# Side-chain swaps in a minibinder against a Nocardioides DUF6318 protein

The target was a DUF6318 domain-containing protein from Nocardioides, possibly a single domain of it. Its binding site combined a helical face with neighbouring strands and loops.

Target sequence: MAQGLAAGLALTLSACGGDPEPRFEEEPSPPPSAVTSSAPAKEAWQEKSDDGAVAFVEHWIDEFNAMRATGDTEPLRALSDRSCESCTASIAYTKEIYSSGGELVTDGWELLQASAPADANSLAPVLGLRVRRSPQVLRESAEAQPQRFKGGDADYTAYLEWKSGGWIMTRLDLA

Starting binder, 63 residues: NPSAIQNGYAAGMRFLSRRKRKKLPFTKEAVDSFLEKAVEEYPDFKNSIAYEIVKKLLESLIK

Computed backbone of the complex, before any changes:
């Protein structure tokens, strides 16, 4: 019956699990398995290092380009802290354009140069960026007239933080 | 020559960056003055989605 089943299962489990507890106990059982993420090689932008911070900016820009090409804002939002006002503005703007039947046609941003963080191994690095912004045609809605942006190079300052096991963009300033 | 909508948006981001860099508060007077000057300089900006995004963002920072 159900109770006999439970007893039988407990018996078999106790044979091996009788101990999941001994020294187990020092280690809280819960969390495992982000283990999966530690087994394969990490992407460069996932590394807790100055090189990882630079790689994160490149990855953030790739996701920024992908967001504007597709209207899918979730990947970039996951890399951007809620305190990043320019991040929030870009996400909201893209979301509104696509929900209004508009579109963005552009080759996007290209990172030309990133300065190394001044303080080695900072958990809150600040990077100077030189970005080439491709020409863009924007229609804010299905019925809007196209607007043209011819592009150009610009300087930005990116502020990152290492938190919760990863990099996040906390501020991105146009110089 | 660049789009007035984009110029207004960029001006908004520059205003945000400058006030944060100089540690100046976002007062209603400063935000309203900026928005008024931006739409005056870039008339197409006033009726754009970009304007609504910038306005909402800057107003959320008013103390």

The target's helical face included Glu85, Ala89, Tyr93 and Glu96, while Glu140, Gln147, Phe149 and Asp173 lay in the adjoining loops and strands. The binder met this surface mainly through its first and fourth helices.

All structures and effects on binding were computed, so they are plausible estimates and not measurements. Each candidate carried one swap in the binder and was compared with the template, the best design up to that point.

## 1. Glutamate in place of Asp44

Glutamate in place of Asp44, in the binder's third helix, made the modelled interaction much weaker. Neither residue kept a consistent contact with the target. The swap preserved the charge and added only a methylene group, and the contacts did not explain its cost.

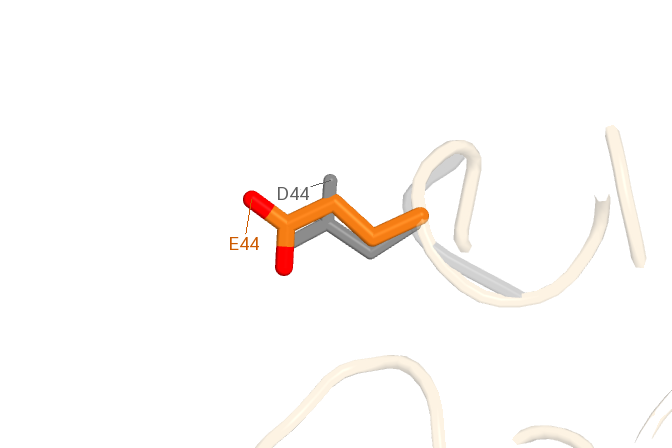
Glutamate (orange) in place of Asp44 (gray), with the old binder laid onto the new pose; target residues, blue in other close-ups, are too distant to appear. The close-ups each come from a single predicted structure, whose polar contacts are dashed; the text counts only contacts that most of the models share.

## 2. Glutamine in place of Asn1

Glutamine in place of Asn1 was predicted to be highly damaging. At the tip of the binder's opening loop, Asn1 had only grazed target Lys150, yet the candidate could not be placed reliably on the target. So marginal a contact offered no clear reason.

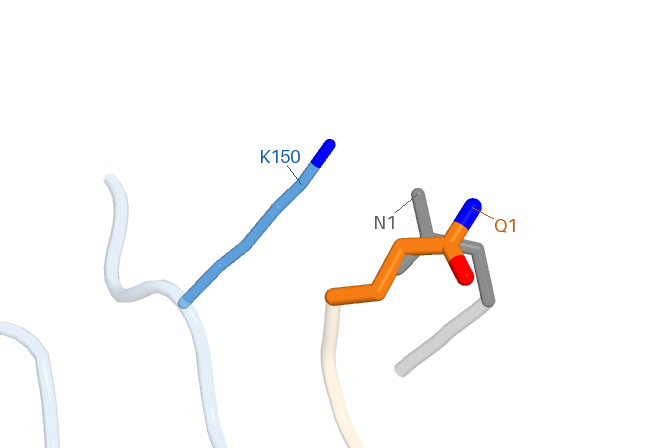
Glutamine in place of Asn1 near target Lys150, with the candidate laid onto the template's pose.

## 3. Aspartate in place of Tyr9

With aspartate in place of Tyr9, the candidate was expected to be a much weaker binder. This first-helix tyrosine had rested against target Tyr93 and hydrogen-bonded to the backbone of target Ser90. No dependable binding arrangement emerged after the swap, probably because a short, charged side chain was a poor substitute for nonpolar bulk beside an aromatic ring.

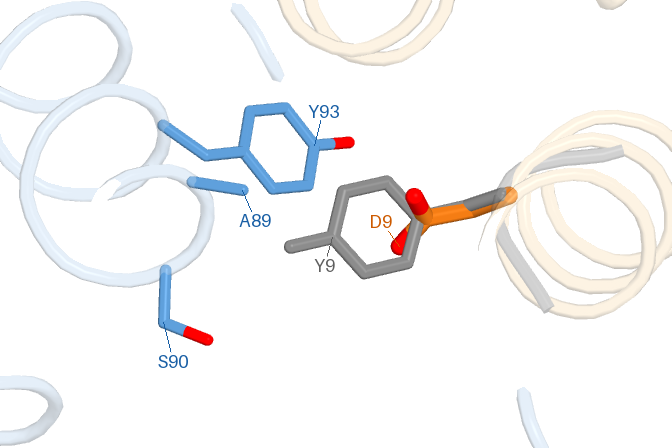
Aspartate in place of Tyr9, laid onto the template's pose beside target Ala89, Ser90 and Tyr93.

## 4. Threonine in place of Ile49

Threonine in place of Ile49, in the fourth helix, was predicted to destabilize the complex severely. The isoleucine had lain against target Tyr93, Glu96 and Glu140, with its backbone hydrogen-bonded to Glu140. The candidate's position on the target was uncertain, but threonine may have offered too little hydrocarbon to cover this patch.

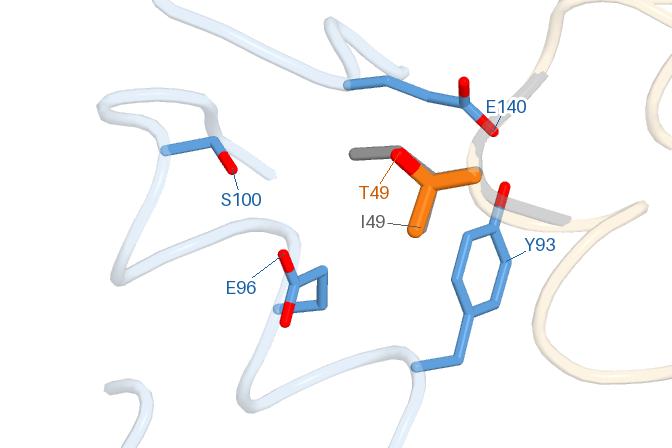
Threonine in place of Ile49, laid onto the template's pose among target Tyr93, Glu96, Ser100 and Glu140.

## 5. Histidine in place of Ile5

The modelled interaction became far weaker with histidine in place of Ile5. Near the start of the first helix, the isoleucine had fitted against target Glu140 and Gln147, whereas the candidate had no well-defined placement. A polar imidazole ring may have suited the hydrocarbon parts of those side chains less well. The starting design remained the template.

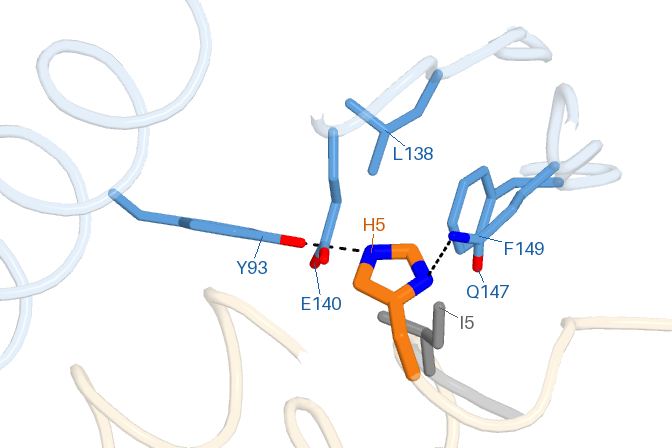
Histidine in place of Ile5, with target Tyr93, Leu138, Glu140, Gln147 and Phe149.

## 6. Glycine in place of Ser3

Glycine in place of Ser3, in the opening loop, was predicted to be highly advantageous. The serine's hydrogen bond to target Gln147 disappeared, and glycine made no lasting contact in this candidate. Elsewhere, binder Asp44 gained a hydrogen bond to Gln147, and binder Ser17 gained one to the backbone of target Leu174.

Glycine allows backbone angles that other residues disfavor, which may have let the binder settle more comfortably. This candidate became the template.

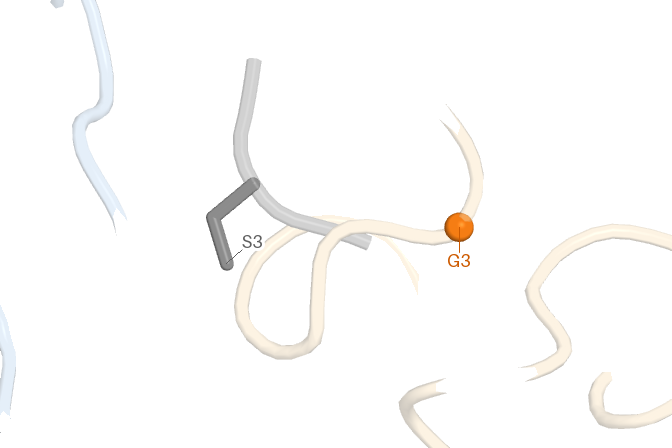
Glycine in place of Ser3, with the old binder laid onto the new pose and no target residue near enough to draw.

## 7. Aspartate in place of Ala10

Aspartate in place of Ala10, in the first helix, made the modelled interaction much stronger. Alanine had scarcely reached target Leu174, whereas aspartate sat against it and formed a salt bridge with target Arg133. Binder Met13 shifted from target Ala89 to Leu174, binder Arg14 met target Ala175, and the backbone of binder Ala4 hydrogen-bonded to target Gln147.

The new charge pair probably helped secure the helix against the target's strands. This candidate, carrying both Gly3 and Asp10, became the template.

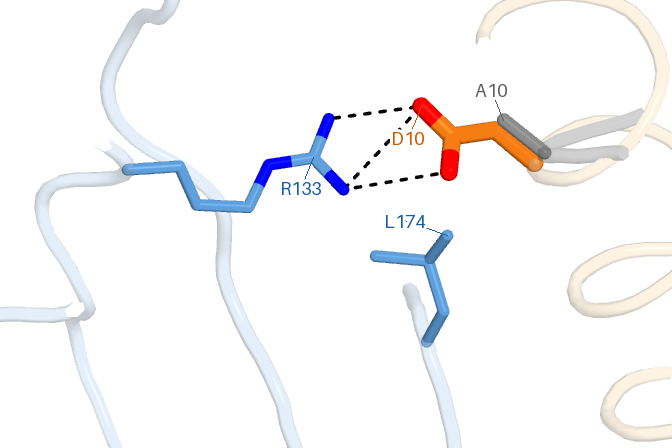
Aspartate in place of Ala10, with target Arg133 and Leu174.

## 8. Valine in place of Leu57

Valine in place of Leu57 was predicted to be tolerated, without a clear gain. The smaller fourth-helix residue kept the contact with target Glu85 and also met target Ala89, as did binder Met13. Either branched, nonpolar side chain appeared adequate, and the template kept leucine.

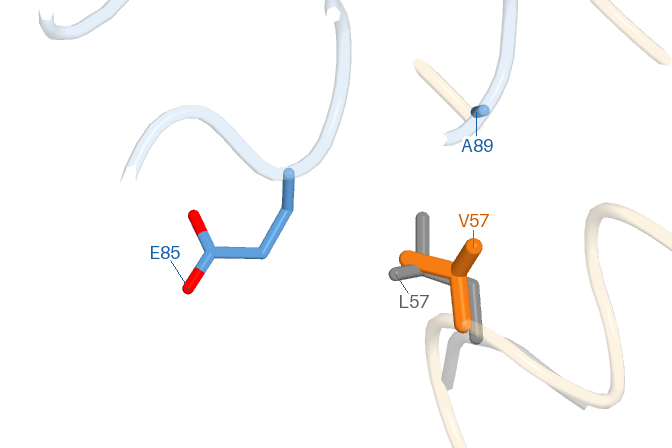
Valine in place of Leu57, with target Glu85 and Ala89.

## 9. Glutamate in place of Asp44 on the updated template

This time, glutamate in place of Asp44 left the modelled interaction essentially unchanged. Both acids hydrogen-bonded to target Gln147, and aspartate was retained. The contrast with candidate 1 suggested that a swap's predicted effect could depend heavily on the rest of the binder.

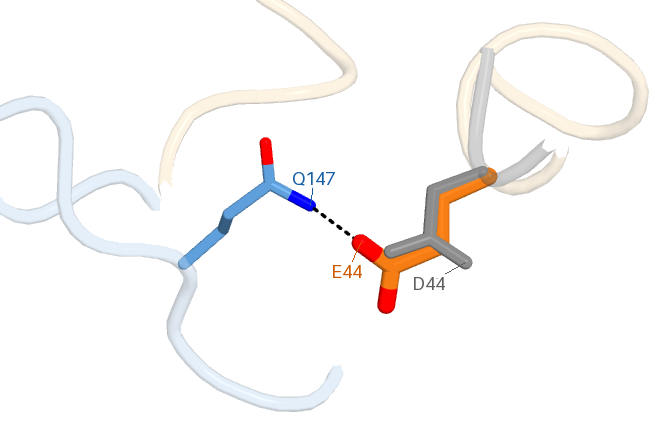
Glutamate in place of Asp44, with target Gln147.

## 10. Aspartate in place of Ile53

Aspartate in place of Ile53 was predicted to destabilize the complex greatly and was not kept. From the fourth helix, isoleucine had covered target Ala89, Ala92 and Tyr93, while aspartate made only a hydrogen bond to the Tyr93 backbone. Binder Ala4 and Asp44 also lost their hydrogen bonds to target Gln147. The new bond presumably could not repay the cost of putting a carboxylate on a nonpolar patch.

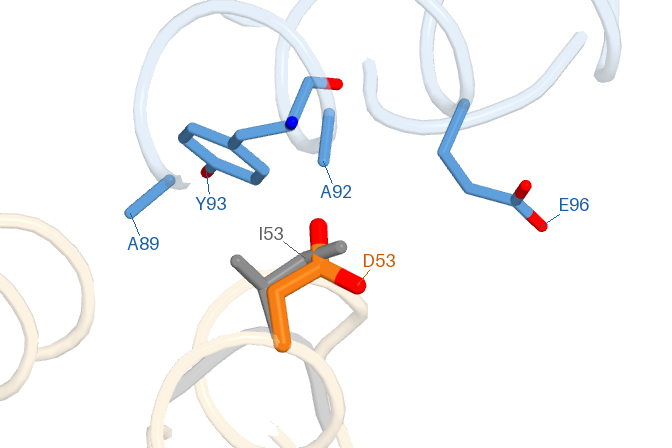
Aspartate in place of Ile53, with target Ala89, Ala92, Tyr93 and Glu96.

## 11. Lysine in place of Ile49

With lysine in place of Ile49, the candidate was expected to bind about as well as the template. Lysine lost contact with target Tyr93 but stayed against Glu96 and Glu140 and kept the backbone hydrogen bond to Glu140. It added a salt bridge to target Glu96 and a hydrogen bond to target Ser100, while binder Gly3 and Ala4 lost their backbone bonds to target Arg148 and Gln147, respectively.

Lysine's long hydrocarbon stem and charged tip may have compensated where threonine could not, although the two were tried on different templates. Isoleucine was retained.

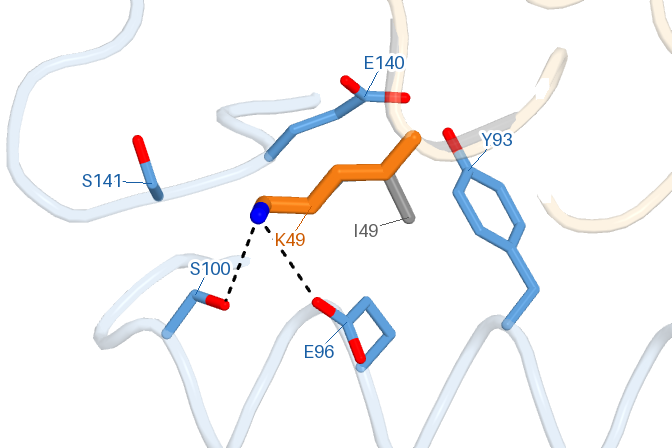
Lysine in place of Ile49, with target Tyr93, Glu96, Ser100, Glu140 and Ser141.

## 12. Phenylalanine in place of Tyr9

Phenylalanine in place of Tyr9 made little difference to the modelled interaction. Removing the hydroxyl eliminated the hydrogen bond to target Ser90, but the ring stayed against target Tyr93 and also reached Ala89. The hydroxyl therefore seemed dispensable, though the template kept tyrosine.

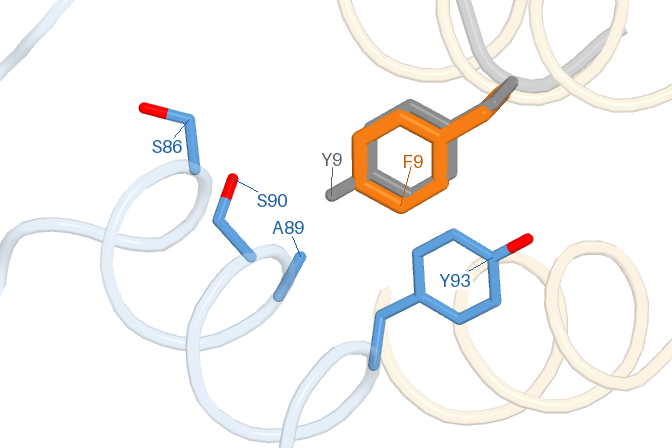
Phenylalanine in place of Tyr9, with target Ser86, Ala89, Ser90 and Tyr93.

## 13. Tryptophan in place of Ile5

Tryptophan in place of Ile5 was predicted to be neutral and was not adopted. It preserved the contacts with target Glu140 and Gln147 and extended to Leu138 and Arg139, while binder Asp44 lost its bond to Gln147. The position evidently had room for a large ring, so histidine's earlier cost more likely reflected polarity, or the different template, than size.

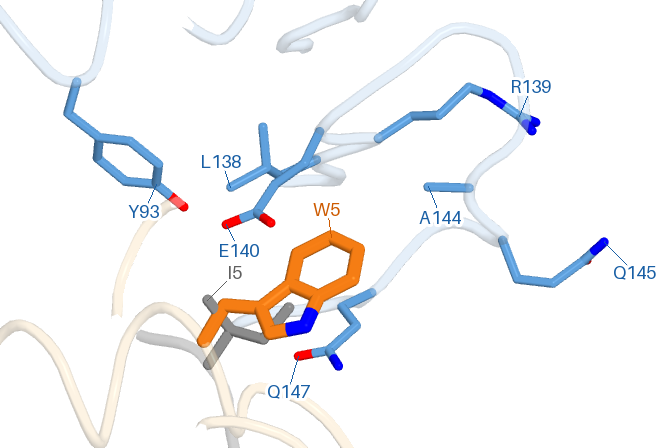
Tryptophan in place of Ile5, with target residues including Leu138, Arg139, Glu140 and Gln147.

## 14. Leucine in place of Tyr9

The modelled interaction held roughly steady with leucine in place of Tyr9. Leucine lacked the hydrogen bond to target Ser90 but still leaned on target Tyr93. Taken with the phenylalanine and aspartate candidates, this suggested that nonpolar bulk mattered more here than aromaticity. The template was unchanged.

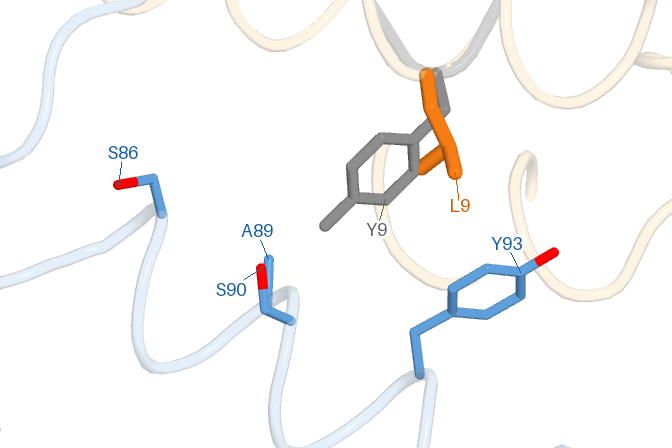
Leucine in place of Tyr9, with target Ser86, Ala89, Ser90 and Tyr93.

## 15. Tryptophan in place of Arg14

Tryptophan in place of Arg14, in the first helix, was predicted neither to stabilize nor to destabilize the complex appreciably. Arginine had lain along target Leu174 and Ala175 and hydrogen-bonded to the latter's backbone, whereas tryptophan only brushed them. Either those contacts contributed little, or new ones from binder Met13 to target Ala89 and binder Lys20 to target Arg171 offset their loss. Arginine stayed.

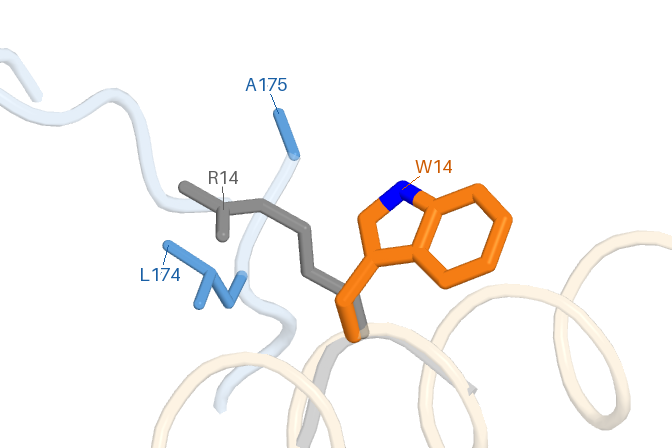
Tryptophan in place of Arg14, with target Leu174 and Ala175.

## 16. Asparagine in place of Ser48

Asparagine in place of Ser48 gave a candidate expected to be a far weaker binder. In the loop before the fourth helix, serine had lightly touched target Glu140, and asparagine made similarly faint contact with target Gln147 and Phe149.

The larger changes lay elsewhere. Binder Gly3 and Ala4 lost their backbone bonds to target Arg148 and Gln147, and binder Ile5 left target Glu140, although binder Gln6 gained a bond to the backbone of target Gly151. The bulkier side chain may have displaced the binder's N-terminal segment, and serine was retained.

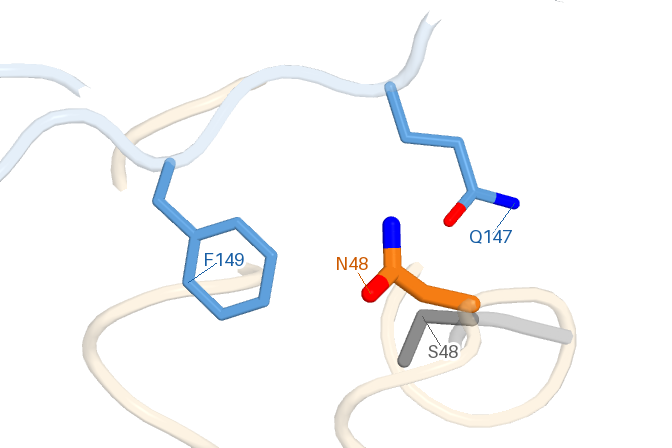
Asparagine in place of Ser48 near target Gln147 and Phe149, with the old binder laid onto the new pose.

## 17. Glutamine in place of Lys20

Glutamine in place of Lys20, in the first helix, was predicted to be tolerated but no better. Lysine had formed a salt bridge with target Glu85 while sitting near the positive charge of target Arg171. Glutamine only skimmed these residues and target Asp173. Losing an attraction and a repulsion together may have balanced out, and the swap was not carried forward.

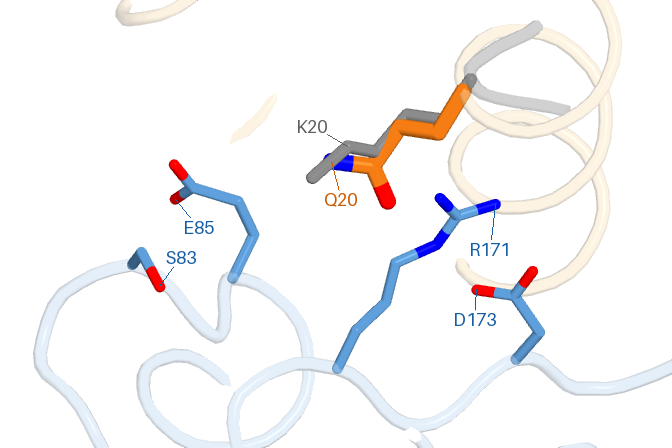
Glutamine in place of Lys20, with target Ser83, Glu85, Arg171 and Asp173.

## 18. Serine in place of Pro2

Serine in place of Pro2 left predicted binding about the same. In the opening loop, proline had made glancing contact with target Arg148, and serine did likewise with Gln147 and Arg148. Proline's rigidity appeared unnecessary, but the template stood.

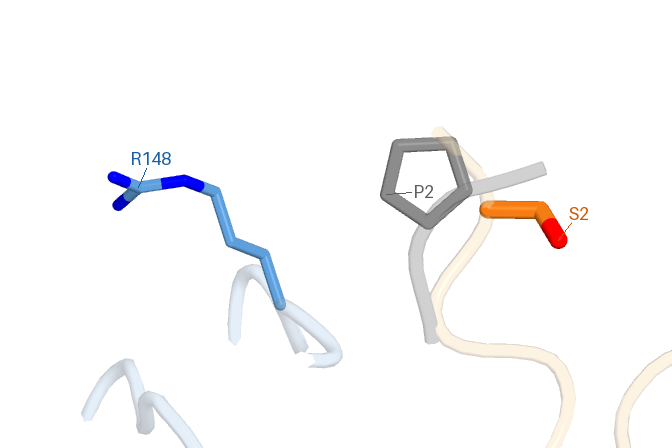
Serine in place of Pro2, with target Arg148.

## The best design and what the predictions favored

Candidate 7 ranked best overall. With glycine in place of Ser3 and aspartate in place of Ala10, it was expected to be a much stronger binder than the starting design, and its interface was modelled with confidence.

Final sequence: NPGAIQNGYDAGMRFLSRRKRKKLPFTKEAVDSFLEKAVEEYPDFKNSIAYEIVKKLLESLIK

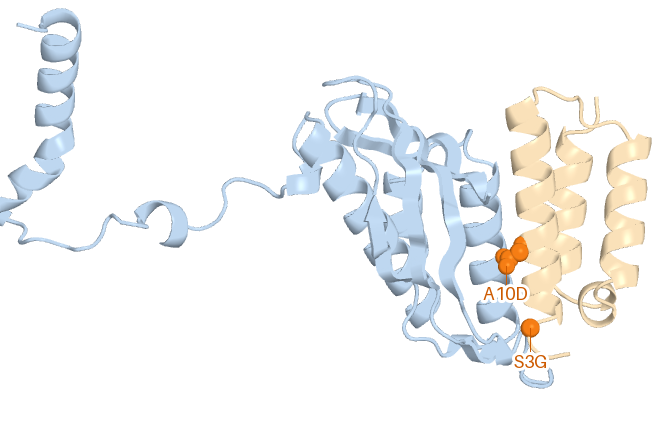
The whole final complex, with the target pale blue, the binder pale orange, and the changed residues Gly3 and Asp10 as orange spheres.

The predictions favored nonpolar cover for the target helix around Ala89, Ala92 and Tyr93. Binder position 53 was well served by isoleucine, position 9 by tyrosine, phenylalanine or leucine, and position 57 by leucine or valine. Toward target Glu140, substantial hydrocarbon seemed useful: isoleucine or tryptophan at binder position 5, and isoleucine or lysine at 49.

Around this core, they favored aspartate at binder position 10, facing target Arg133, and small loop residues, namely glycine at 3 and serine at 48. Binder positions 2, 14 and 20 each accepted the one alternative tried, and extra contacts alone did not ensure a stronger modelled interaction.

The predictions argued against aspartate at binder positions 9 and 53 and asparagine at 48. Histidine at 5, threonine at 49 and glutamine at 1 were also disfavored, though these, like aspartate at 9, were tried only on the starting design. That design may have been unusually sensitive, since glutamate at 44 was predicted to be highly damaging there but tolerated once Gly3 and Asp10 were present.